# Designing a nanobody against an acyl carrier protein

The target is an acyl carrier protein from Streptomycetaceae, and the sequence used may be one domain of it. Proteins of this family hold growing acyl chains during fatty acid and polyketide synthesis.

Target sequence: MVDTTDILNTVVAIVEEVLGVAPAEVSAETSFTDDLDVDSLAMVEITVAVEDRFELTIPDDRTAGLRTVGDVVDYLADHRRP

The binder is a 120-residue nanobody (VHH). Numbering is sequential along each chain and follows no antibody scheme.

Starting design: QVQLQESGGGLVQAGGSLRLSCAASGRTDNMRLMAWFRQTPGKEREFVAAIRMSTGFTLYADSVKGRLTISRGNAKNTVSLQMNVLKPDDTAVYYCAARVFLDRRLLSYWGQGTQVTVSS

The predicted pose of the binder on its target:
Amino acid sequence: MVDTTDILNTVVAIVEEVLGVAPAEVSAETSFTDDLDVDSLAMVEITVAVEDRFELTIPDDRTAGLRTVGDVVDYLADHRRP
Amino acid sequence: QVQLQESGGGLVQAGGSLRLSCAASGRTDNMRLMAWFRQTPGKEREFVAAIRMSTGFTLYADSVKGRLTISRGNAKNTVSLQMNVLKPDDTAVYYCAARVFLDRRLLSYWGQGTQVTVSS
């Protein structure tokens, strides 16, 4: 099993940095739109922070499919550099 | 460590056009997002447009509905805001902003602003 705990913790920290939401309120099941009321600008801000932290580029057509924190974590687990 | 300088503001009649520019200098290596905001007196700063510098993806506020166009400029780390069919409601100070990742922090930098005034 690929260990995604460090990825999740990092993404949660990014969400806290961008949105000010406490890590205890965020889980892999958390929806950016439905649970955190993230608008399009905030979502782009989270995306670029993730790209910088993990040193990758997320294609714009892929970002539309990243609805939950877990979706981001899964993407990163599949595409990150080792 | 990033300095932003806006230019291109001024006075224009309703229906007219202006082109704003913003140039970033300093430590710009990890500049991933540039944006325009605007502010009228007594109100909070309002998002106008943003562009992902890596991909060219653009995002606009509903209020500017295809009238304003953000683009990357010819020089690196520059952006432009083409403003067409201007309305008096577009009167504001327009601020350039950049998001830069530095020391594991996502930092925001702001320009000093440029006034756009649209007369009826």
């Amino acid at each position: 099993m690929v260990d995604t705990t460090d990825i999740l913790n990092t993404v949660v920290a990014i969400v806290e940095e961008v949105l000010g939401v406490a890590p205890a309120e965020v889980s892999a099941e958390t929806s950016f739109t439905d649970d955190l009321d993230v608008d399009s600008l905030a979502m782009v801000e989270i995306t670029v922070a993730v790209e910088d932290r993990f040193e990758l580029t997320i294609p714009d057509d892929r970002t539309a499919g990243l609805r939950t924190v877990g979706d981001v974590v899964d993407y990163l687990a599949d595409h990150r550099r080792p | 460590q990033v300095q932003l300088q806006e230019s291109g503001g001024g006075l224009v009649q309703a229906g007219g056009s202006l082109r704003l520019s913003c140039a970033a200098s300093g430590r710009t290596d990890n500049m991933r997002l540039m944006a325009w905001f605007r502010q009228t007196p007594g109100k909070e700063r309002e998002f106008v447009a943003a562009i992902r510098m890596s991909t060219g993806f653009t995002l606009y506020a509903d209020s500017v509905k295809g009238r304003l166009t953000i683009s990357r400029g010819n020089a690196k780390n520059t952006v432009s805001l083409q403003m067409n069919v201007l309305k008096p409601d577009d009167t504001a100070v327009y601020y350039c902003a950049a998001r830069v990742f530095l020391d594991r922090r996502l930092l925001s930098y702001w320009g000093q602003g440029t006034q756009v005034t649209v007369s009826s």

The site is mostly helical. It combines the target's hydrophobic L41, V44 and V48 with its acidic E45, E51, D52 and D60. All structures and binding outcomes here come from computation, and none is measured. Each candidate makes one or two swaps in the reference, the best design so far, and is compared with it.

## 1. R to Y at position 99

After R to Y at position 99, in CDR3, the predicted affinity for the target is lower. The binder's R99 forms a salt bridge with target E45, whereas the tyrosine variant has no reliable pose. The lost charge pair may matter, but there are no trustworthy new contacts to confirm that. The starting design remains the reference.

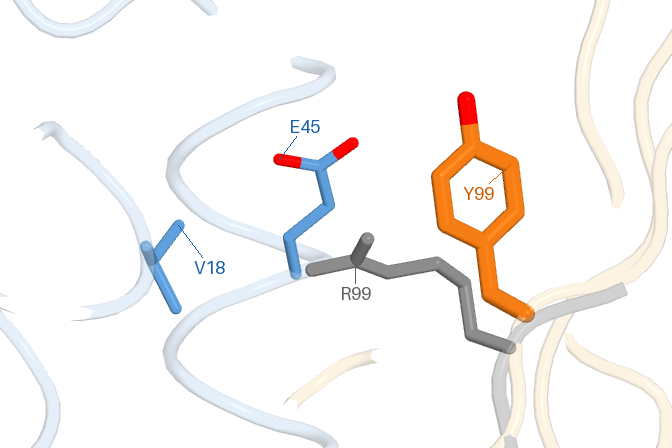
R to Y at position 99, with the old side chain in gray, the new one in orange and target residues V18 and E45 in blue. Dashes in these pictures mark polar contacts in a single prediction; some don't hold up in repeat predictions, and the text doesn't count them.

## 2. R to I at position 99

R to I at position 99 produces essentially unaltered binding in the prediction. Isoleucine gives up the salt bridge and only grazes target E45. The charge pair therefore seems dispensable, and its loss alone cannot account for candidate 1. The swap is not kept.

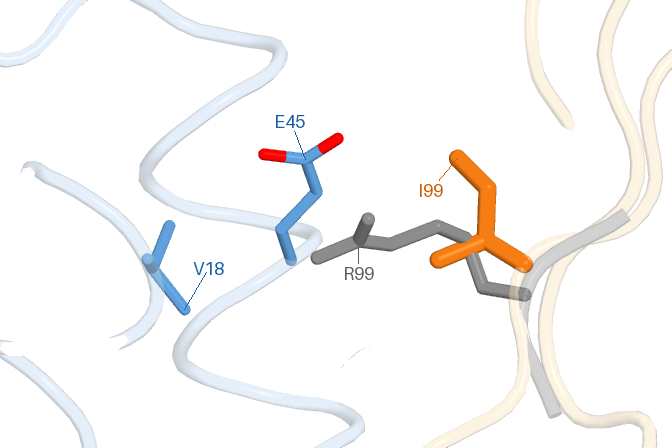
R to I at position 99, shown with target V18 and E45.

## 3. F to P at position 101

When F to P at position 101 is modeled, the complex is about as stable as before. Both side chains rest against target D52, which suggests that this CDR3 contact does not require an aromatic ring. The reference stays as it is.

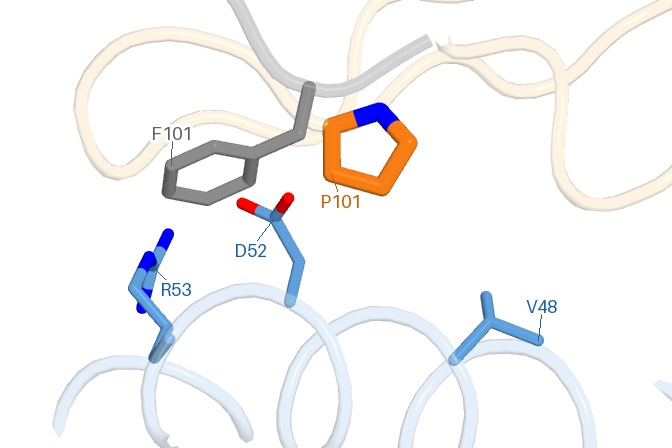
F to P at position 101, shown with target V48, D52 and R53.

## 4. S to N at position 54 and L to T at position 106

Our model estimates that S to N at position 54, together with L to T at position 106, makes little difference to binding. In CDR2, S54 only brushes target E51 and T57, and asparagine makes no lasting contact. In CDR3, L106 lies against target E17, while threonine touches V18 and E45 and hydrogen-bonds to the latter.

The binder's R52 also loses its hydrogen bond to the backbone of target I58. Gains and losses may cancel, and neither swap is carried forward.

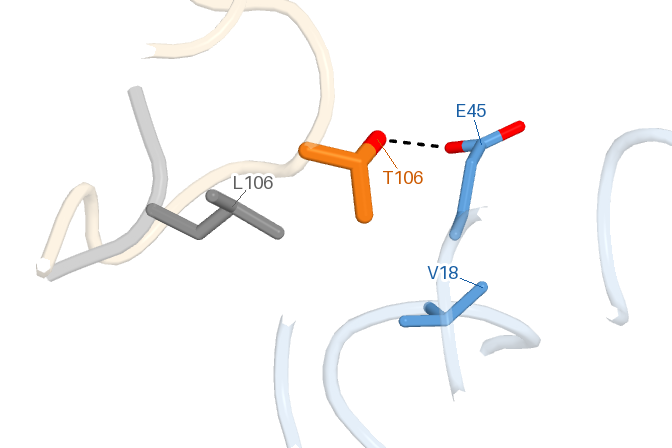
L to T at position 106 with target V18 and E45, the old binder superimposed on the new pose.

## 5. L to K at position 33

If L to K at position 33 goes ahead, the reference is predicted to be the better binder by far. This CDR1 leucine sits against target V44 and E45, and with lysine the model finds no dependable pose. Although an acid is nearby, a charged group is probably costly to bury beside the valine. Leucine stays.

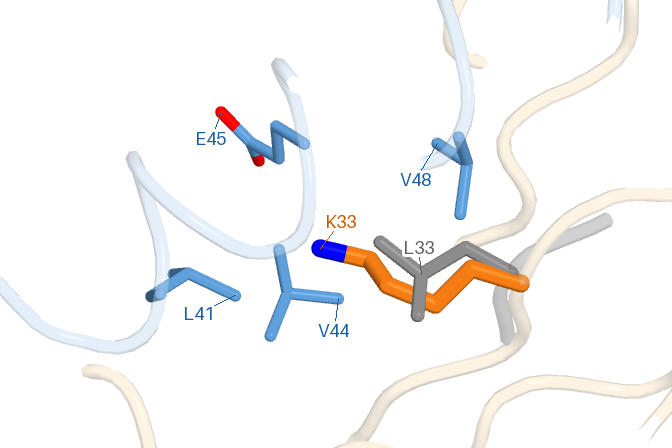
L to K at position 33 with target L41, V44, E45 and V48, the variant superimposed on the earlier design's pose.

## 6. L to I at position 33

L to I at position 33 leaves predicted binding about the same. Isoleucine keeps the contacts with target V44 and E45 and also reaches V48. Meanwhile, binder R52 loses its hydrogen bond to the target's I58 backbone, which may offset the added packing. The reference is still the starting design.

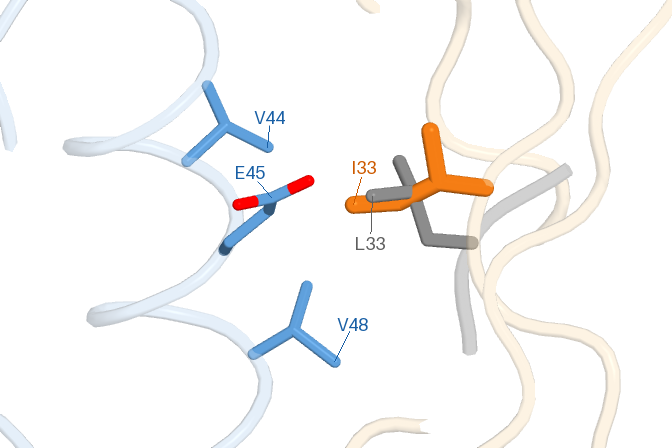
L to I at position 33, shown with target V44, E45 and V48.

## 7. R to K at position 52 and F to I at position 101

After R to K at position 52 and F to I at position 101, the predicted affinity is higher. In CDR2, R52 forms salt bridges with target E51 and D60, touches V44 and hydrogen-bonds to the I58 backbone. Of these, lysine retains the salt bridges. I101 rests on target D52, as phenylalanine does.

Elsewhere, binder N30 gains a hydrogen bond to target D52, binder L106 meets E45 and V48, and binder R32 stops packing against D52. The benefit may come from this wider adjustment, and neither swap can be credited alone. Both enter the new reference.

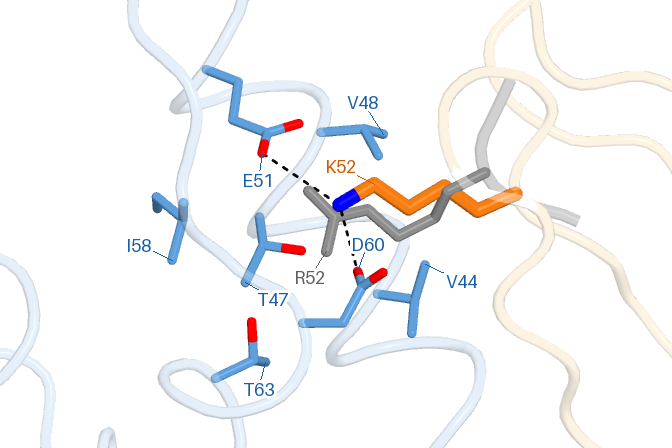
R to K at position 52, shown with target residues including V44, E51, I58 and D60.

## 8. R to Y at position 99

R to Y at position 99 now produces tighter predicted binding. Arginine both packs against target E45 and pairs with its charge, while tyrosine keeps just the packing. The binder also loses the N30 hydrogen bond to target D52 and the L106 contact with V48, so the contacts do not explain the gain.

This same swap is unfavorable in candidate 1, so its effect evidently depends on the residues at binder positions 52, 101 or both. Y99 joins the reference.

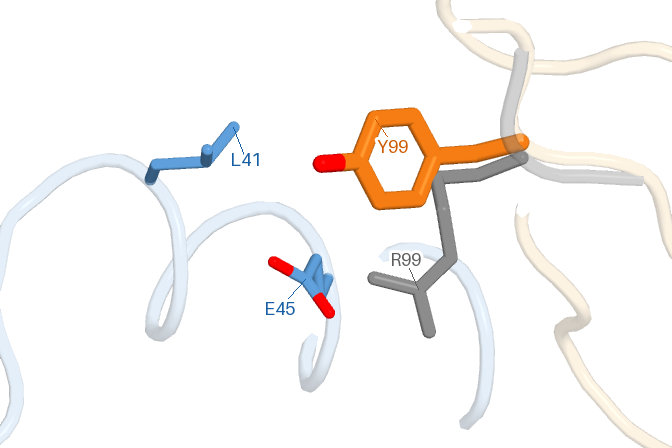
R to Y at position 99, shown with target L41 and E45.

## 9. L to S at position 106

When L to S at position 106 is modeled, the complex is destabilized. Leucine lies against target E45, whereas serine leaves it and hydrogen-bonds to E17 through its own backbone. New contacts from binder K52 to target V48 and from binder I101 to target A49 do not compensate.

Serine may be too small to cover E45, which the threonine of candidate 4 still reaches. L106 is retained.

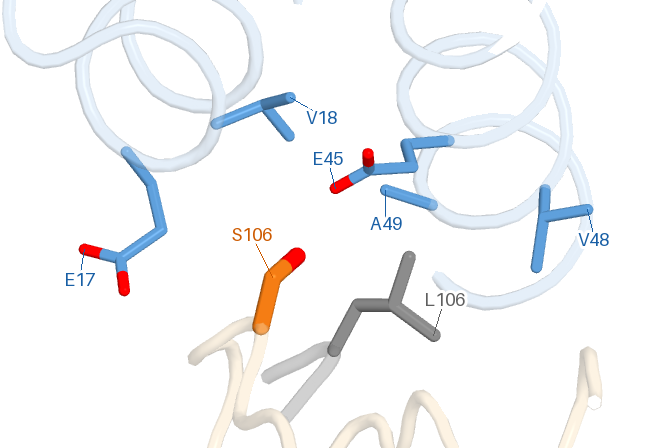
L to S at position 106, shown with target E17, V18, E45, V48 and A49.

## 10. L to I at position 33

Our model estimates that L to I at position 33 boosts binding in this background. Here leucine touches only target V44, while isoleucine spans V44, E45 and V48. Binder K52 gives up a contact that it makes with V44 in the current reference.

The branched side chain plausibly fits this stretch of helix better. In candidate 6, leucine already reaches E45 and the swap costs a hydrogen bond, which may explain the neutral result there. I33 is carried into the new reference.

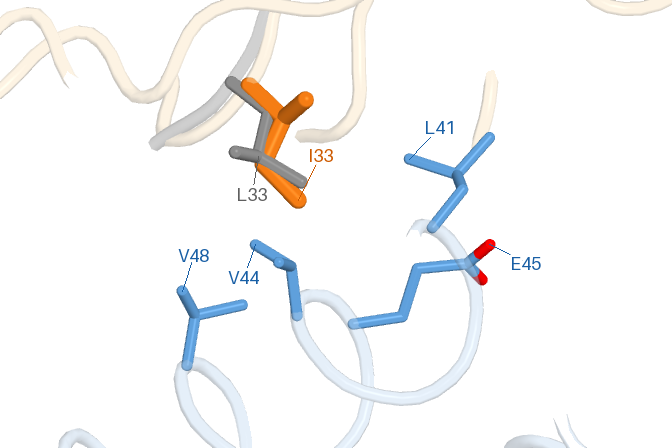
L to I at position 33, shown with target L41, V44, E45 and V48.

## 11. L to A at position 59 and L to F at position 106

With L to A at position 59 and L to F at position 106, the candidate is expected to bind less well than the reference. In CDR2, L59 covers target S40, L41 and V44, but alanine reaches only S40. F106 keeps the contact with target E45 and adds V18 and V48.

Binder K52 and F57 gain packing on target V48 and V44 respectively, and the backbone of binder Y60 hydrogen-bonds to target S40. Binder R104 loses its backbone hydrogen bond to target R53. Uncovering the hydrophobic patch at L41 is a plausible cause, though the two swaps cannot be separated. Neither is kept.

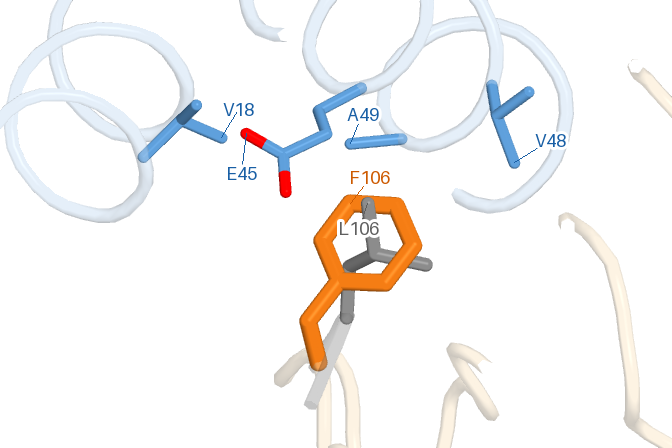
L to F at position 106, shown with target V18, E45, V48 and A49.

## 12. K to P at position 52

K to P at position 52 greatly weakens predicted binding. Lysine bridges to target E51 and D60, while proline merely touches V44, and binder L59 loses contact with target L41. Since arginine and lysine both pair with these acids, the missing positive charge is a likely cause. Proline may also distort CDR2. K52 stays.

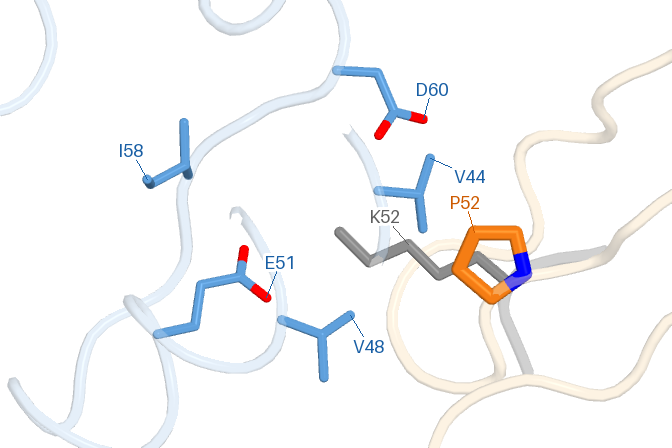
K to P at position 52, shown with target V44, V48, E51, I58 and D60.

## 13. Y to S at position 99

After Y to S at position 99, the predicted affinity is much lower. Tyrosine lies against target E45, but serine has no persistent contact with the target. Binder R104 loses its backbone hydrogen bond to target R53, although binder F57 gains contact with V44. In this background, a short side chain probably leaves a gap that the ring fills. The reference keeps Y99.

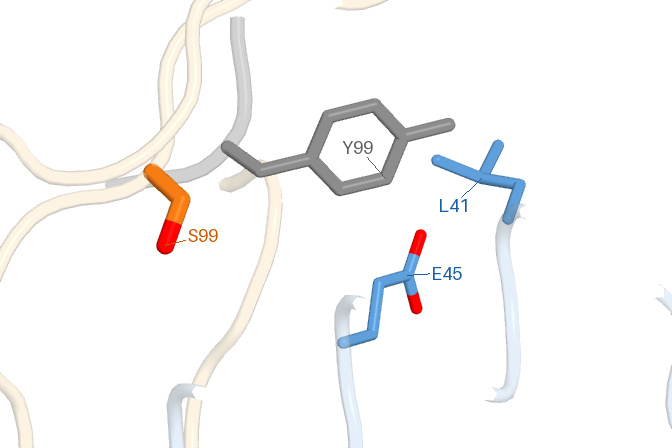
Y to S at position 99, shown with target L41 and E45.

## 14. T to I at position 55 and Y to P at position 99

T to I at position 55, combined with Y to P at position 99, produces weaker predicted binding. In CDR2, T55 packs against target D60 and hydrogen-bonds to it. Isoleucine has no hydroxyl for that bond and only skims target D52. P99 touches target L41 as well as the E45 that tyrosine contacts.

The binder adopts a different pose, so these are more than local changes, and either swap could be responsible. Both are dropped.

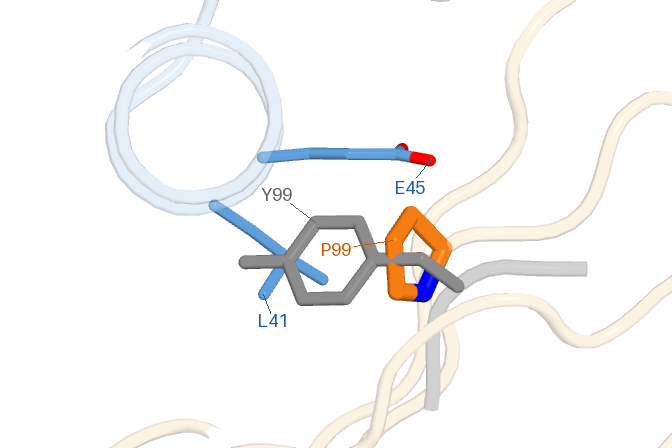
Y to P at position 99 with target L41 and E45, the old binder superimposed on the new pose.

## 15. Y to T at position 99

When Y to T at position 99 is modeled, the complex is destabilized. Threonine makes only glancing contact with target E45, where tyrosine packs. Binder I101 gains contact with target V48, and binder R104 packs against target R53 but loses its backbone hydrogen bond to it.

The penalty is smaller than with serine, consistent with side-chain bulk helping in this background. The reference is unchanged.

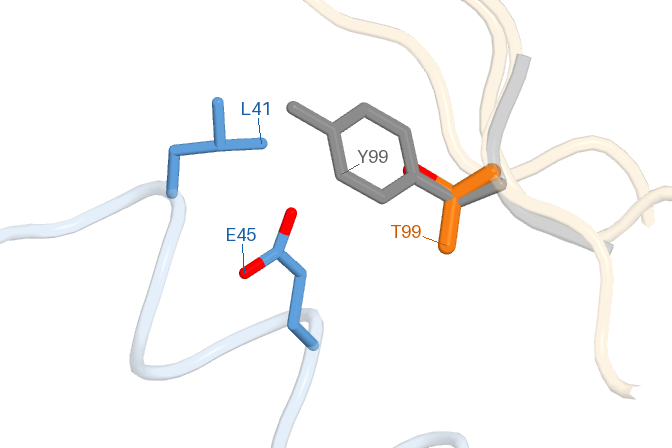
Y to T at position 99, shown with target L41 and E45.

## 16. I to R at position 33 and L to F at position 59

Our model estimates that I to R at position 33, along with L to F at position 59, sharply diminishes binding. I33 covers target V44, E45 and V48, and L59 covers S40, L41 and V44. With both replaced, no credible pose emerges.

The result resembles that of lysine at position 33 and again suggests that charge is unwelcome there, but crowding by phenylalanine could also contribute. Neither swap is adopted.

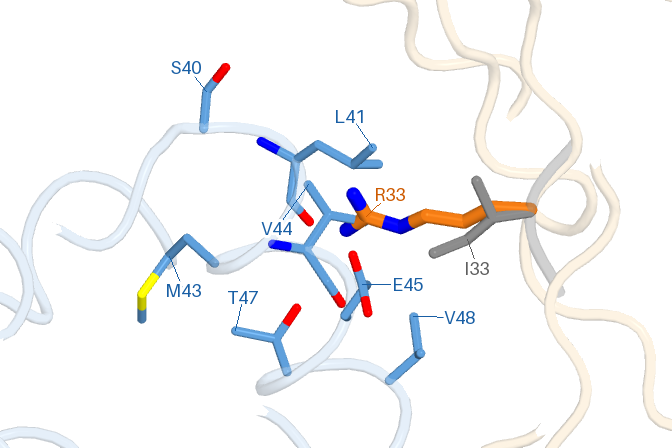
I to R at position 33 with target residues including L41, V44, E45 and V48, the variant superimposed on the earlier design's pose.

## 17. F to M at position 57

If F to M at position 57 goes ahead, the reference is roughly matched in predicted binding. This CDR2 phenylalanine rests on target D60, and methionine keeps that contact while also reaching V44. The position seems to tolerate either large nonpolar side chain, and the extra contact brings no clear benefit. F57 remains.

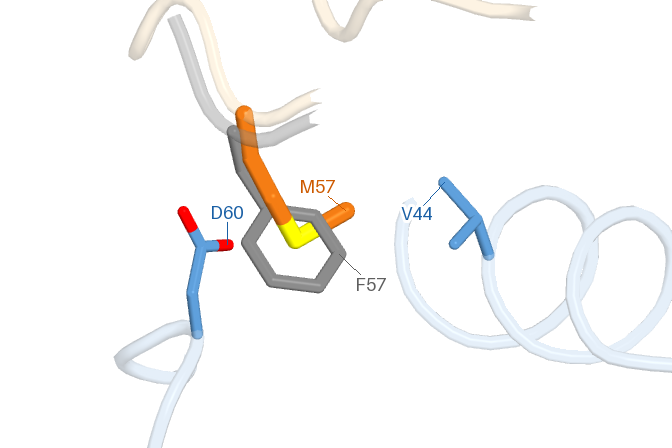
F to M at position 57, shown with target V44 and D60.

## The resulting design

The best design overall is candidate 10, which carries L to I at position 33, R to K at position 52, R to Y at position 99 and F to I at position 101. It is predicted to bind far better than the starting design, and its interface is modeled with confidence.

Final design: QVQLQESGGGLVQAGGSLRLSCAASGRTDNMRIMAWFRQTPGKEREFVAAIKMSTGFTLYADSVKGRLTISRGNAKNTVSLQMNVLKPDDTAVYYCAAYVILDRRLLSYWGQGTQVTVSS

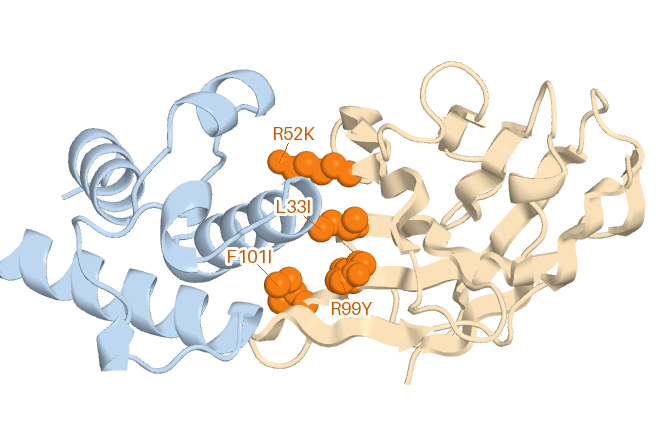
The whole final complex, with the target in pale blue, the binder in pale orange and the side chains that differ from the start as orange spheres.

## What this target wants from a binder

The predictions favor nonpolar cover over the target's L41, V44 and V48. Binder I33 and L59 supply it, with framework F37 and F47 also resting on L41. Leucine or isoleucine suits position 33, with isoleucine preferred in the later background.

At the surrounding acids, the predictions favor a positive side chain at binder position 52, where lysine pairs with target E51 and D60. Binder T55 hydrogen-bonds to D60, and binder R32 and R104 form salt bridges with target D52, though none of these three is tested alone. Target E45 needs no charged partner: with K52 and I101 in place, packing by binder Y99 is preferred, alongside L106. Binder positions 57 and 101 appear more tolerant, accepting several nonpolar side chains.

The models argue against positive charge at position 33, proline at 52, small side chains at 99 and serine at 106. Replacing L59 or T55 also calls for caution, although that evidence comes only from paired swaps. Added contacts do not guarantee better predicted binding, and a swap that does not help in one background can be worth retesting after other positions change.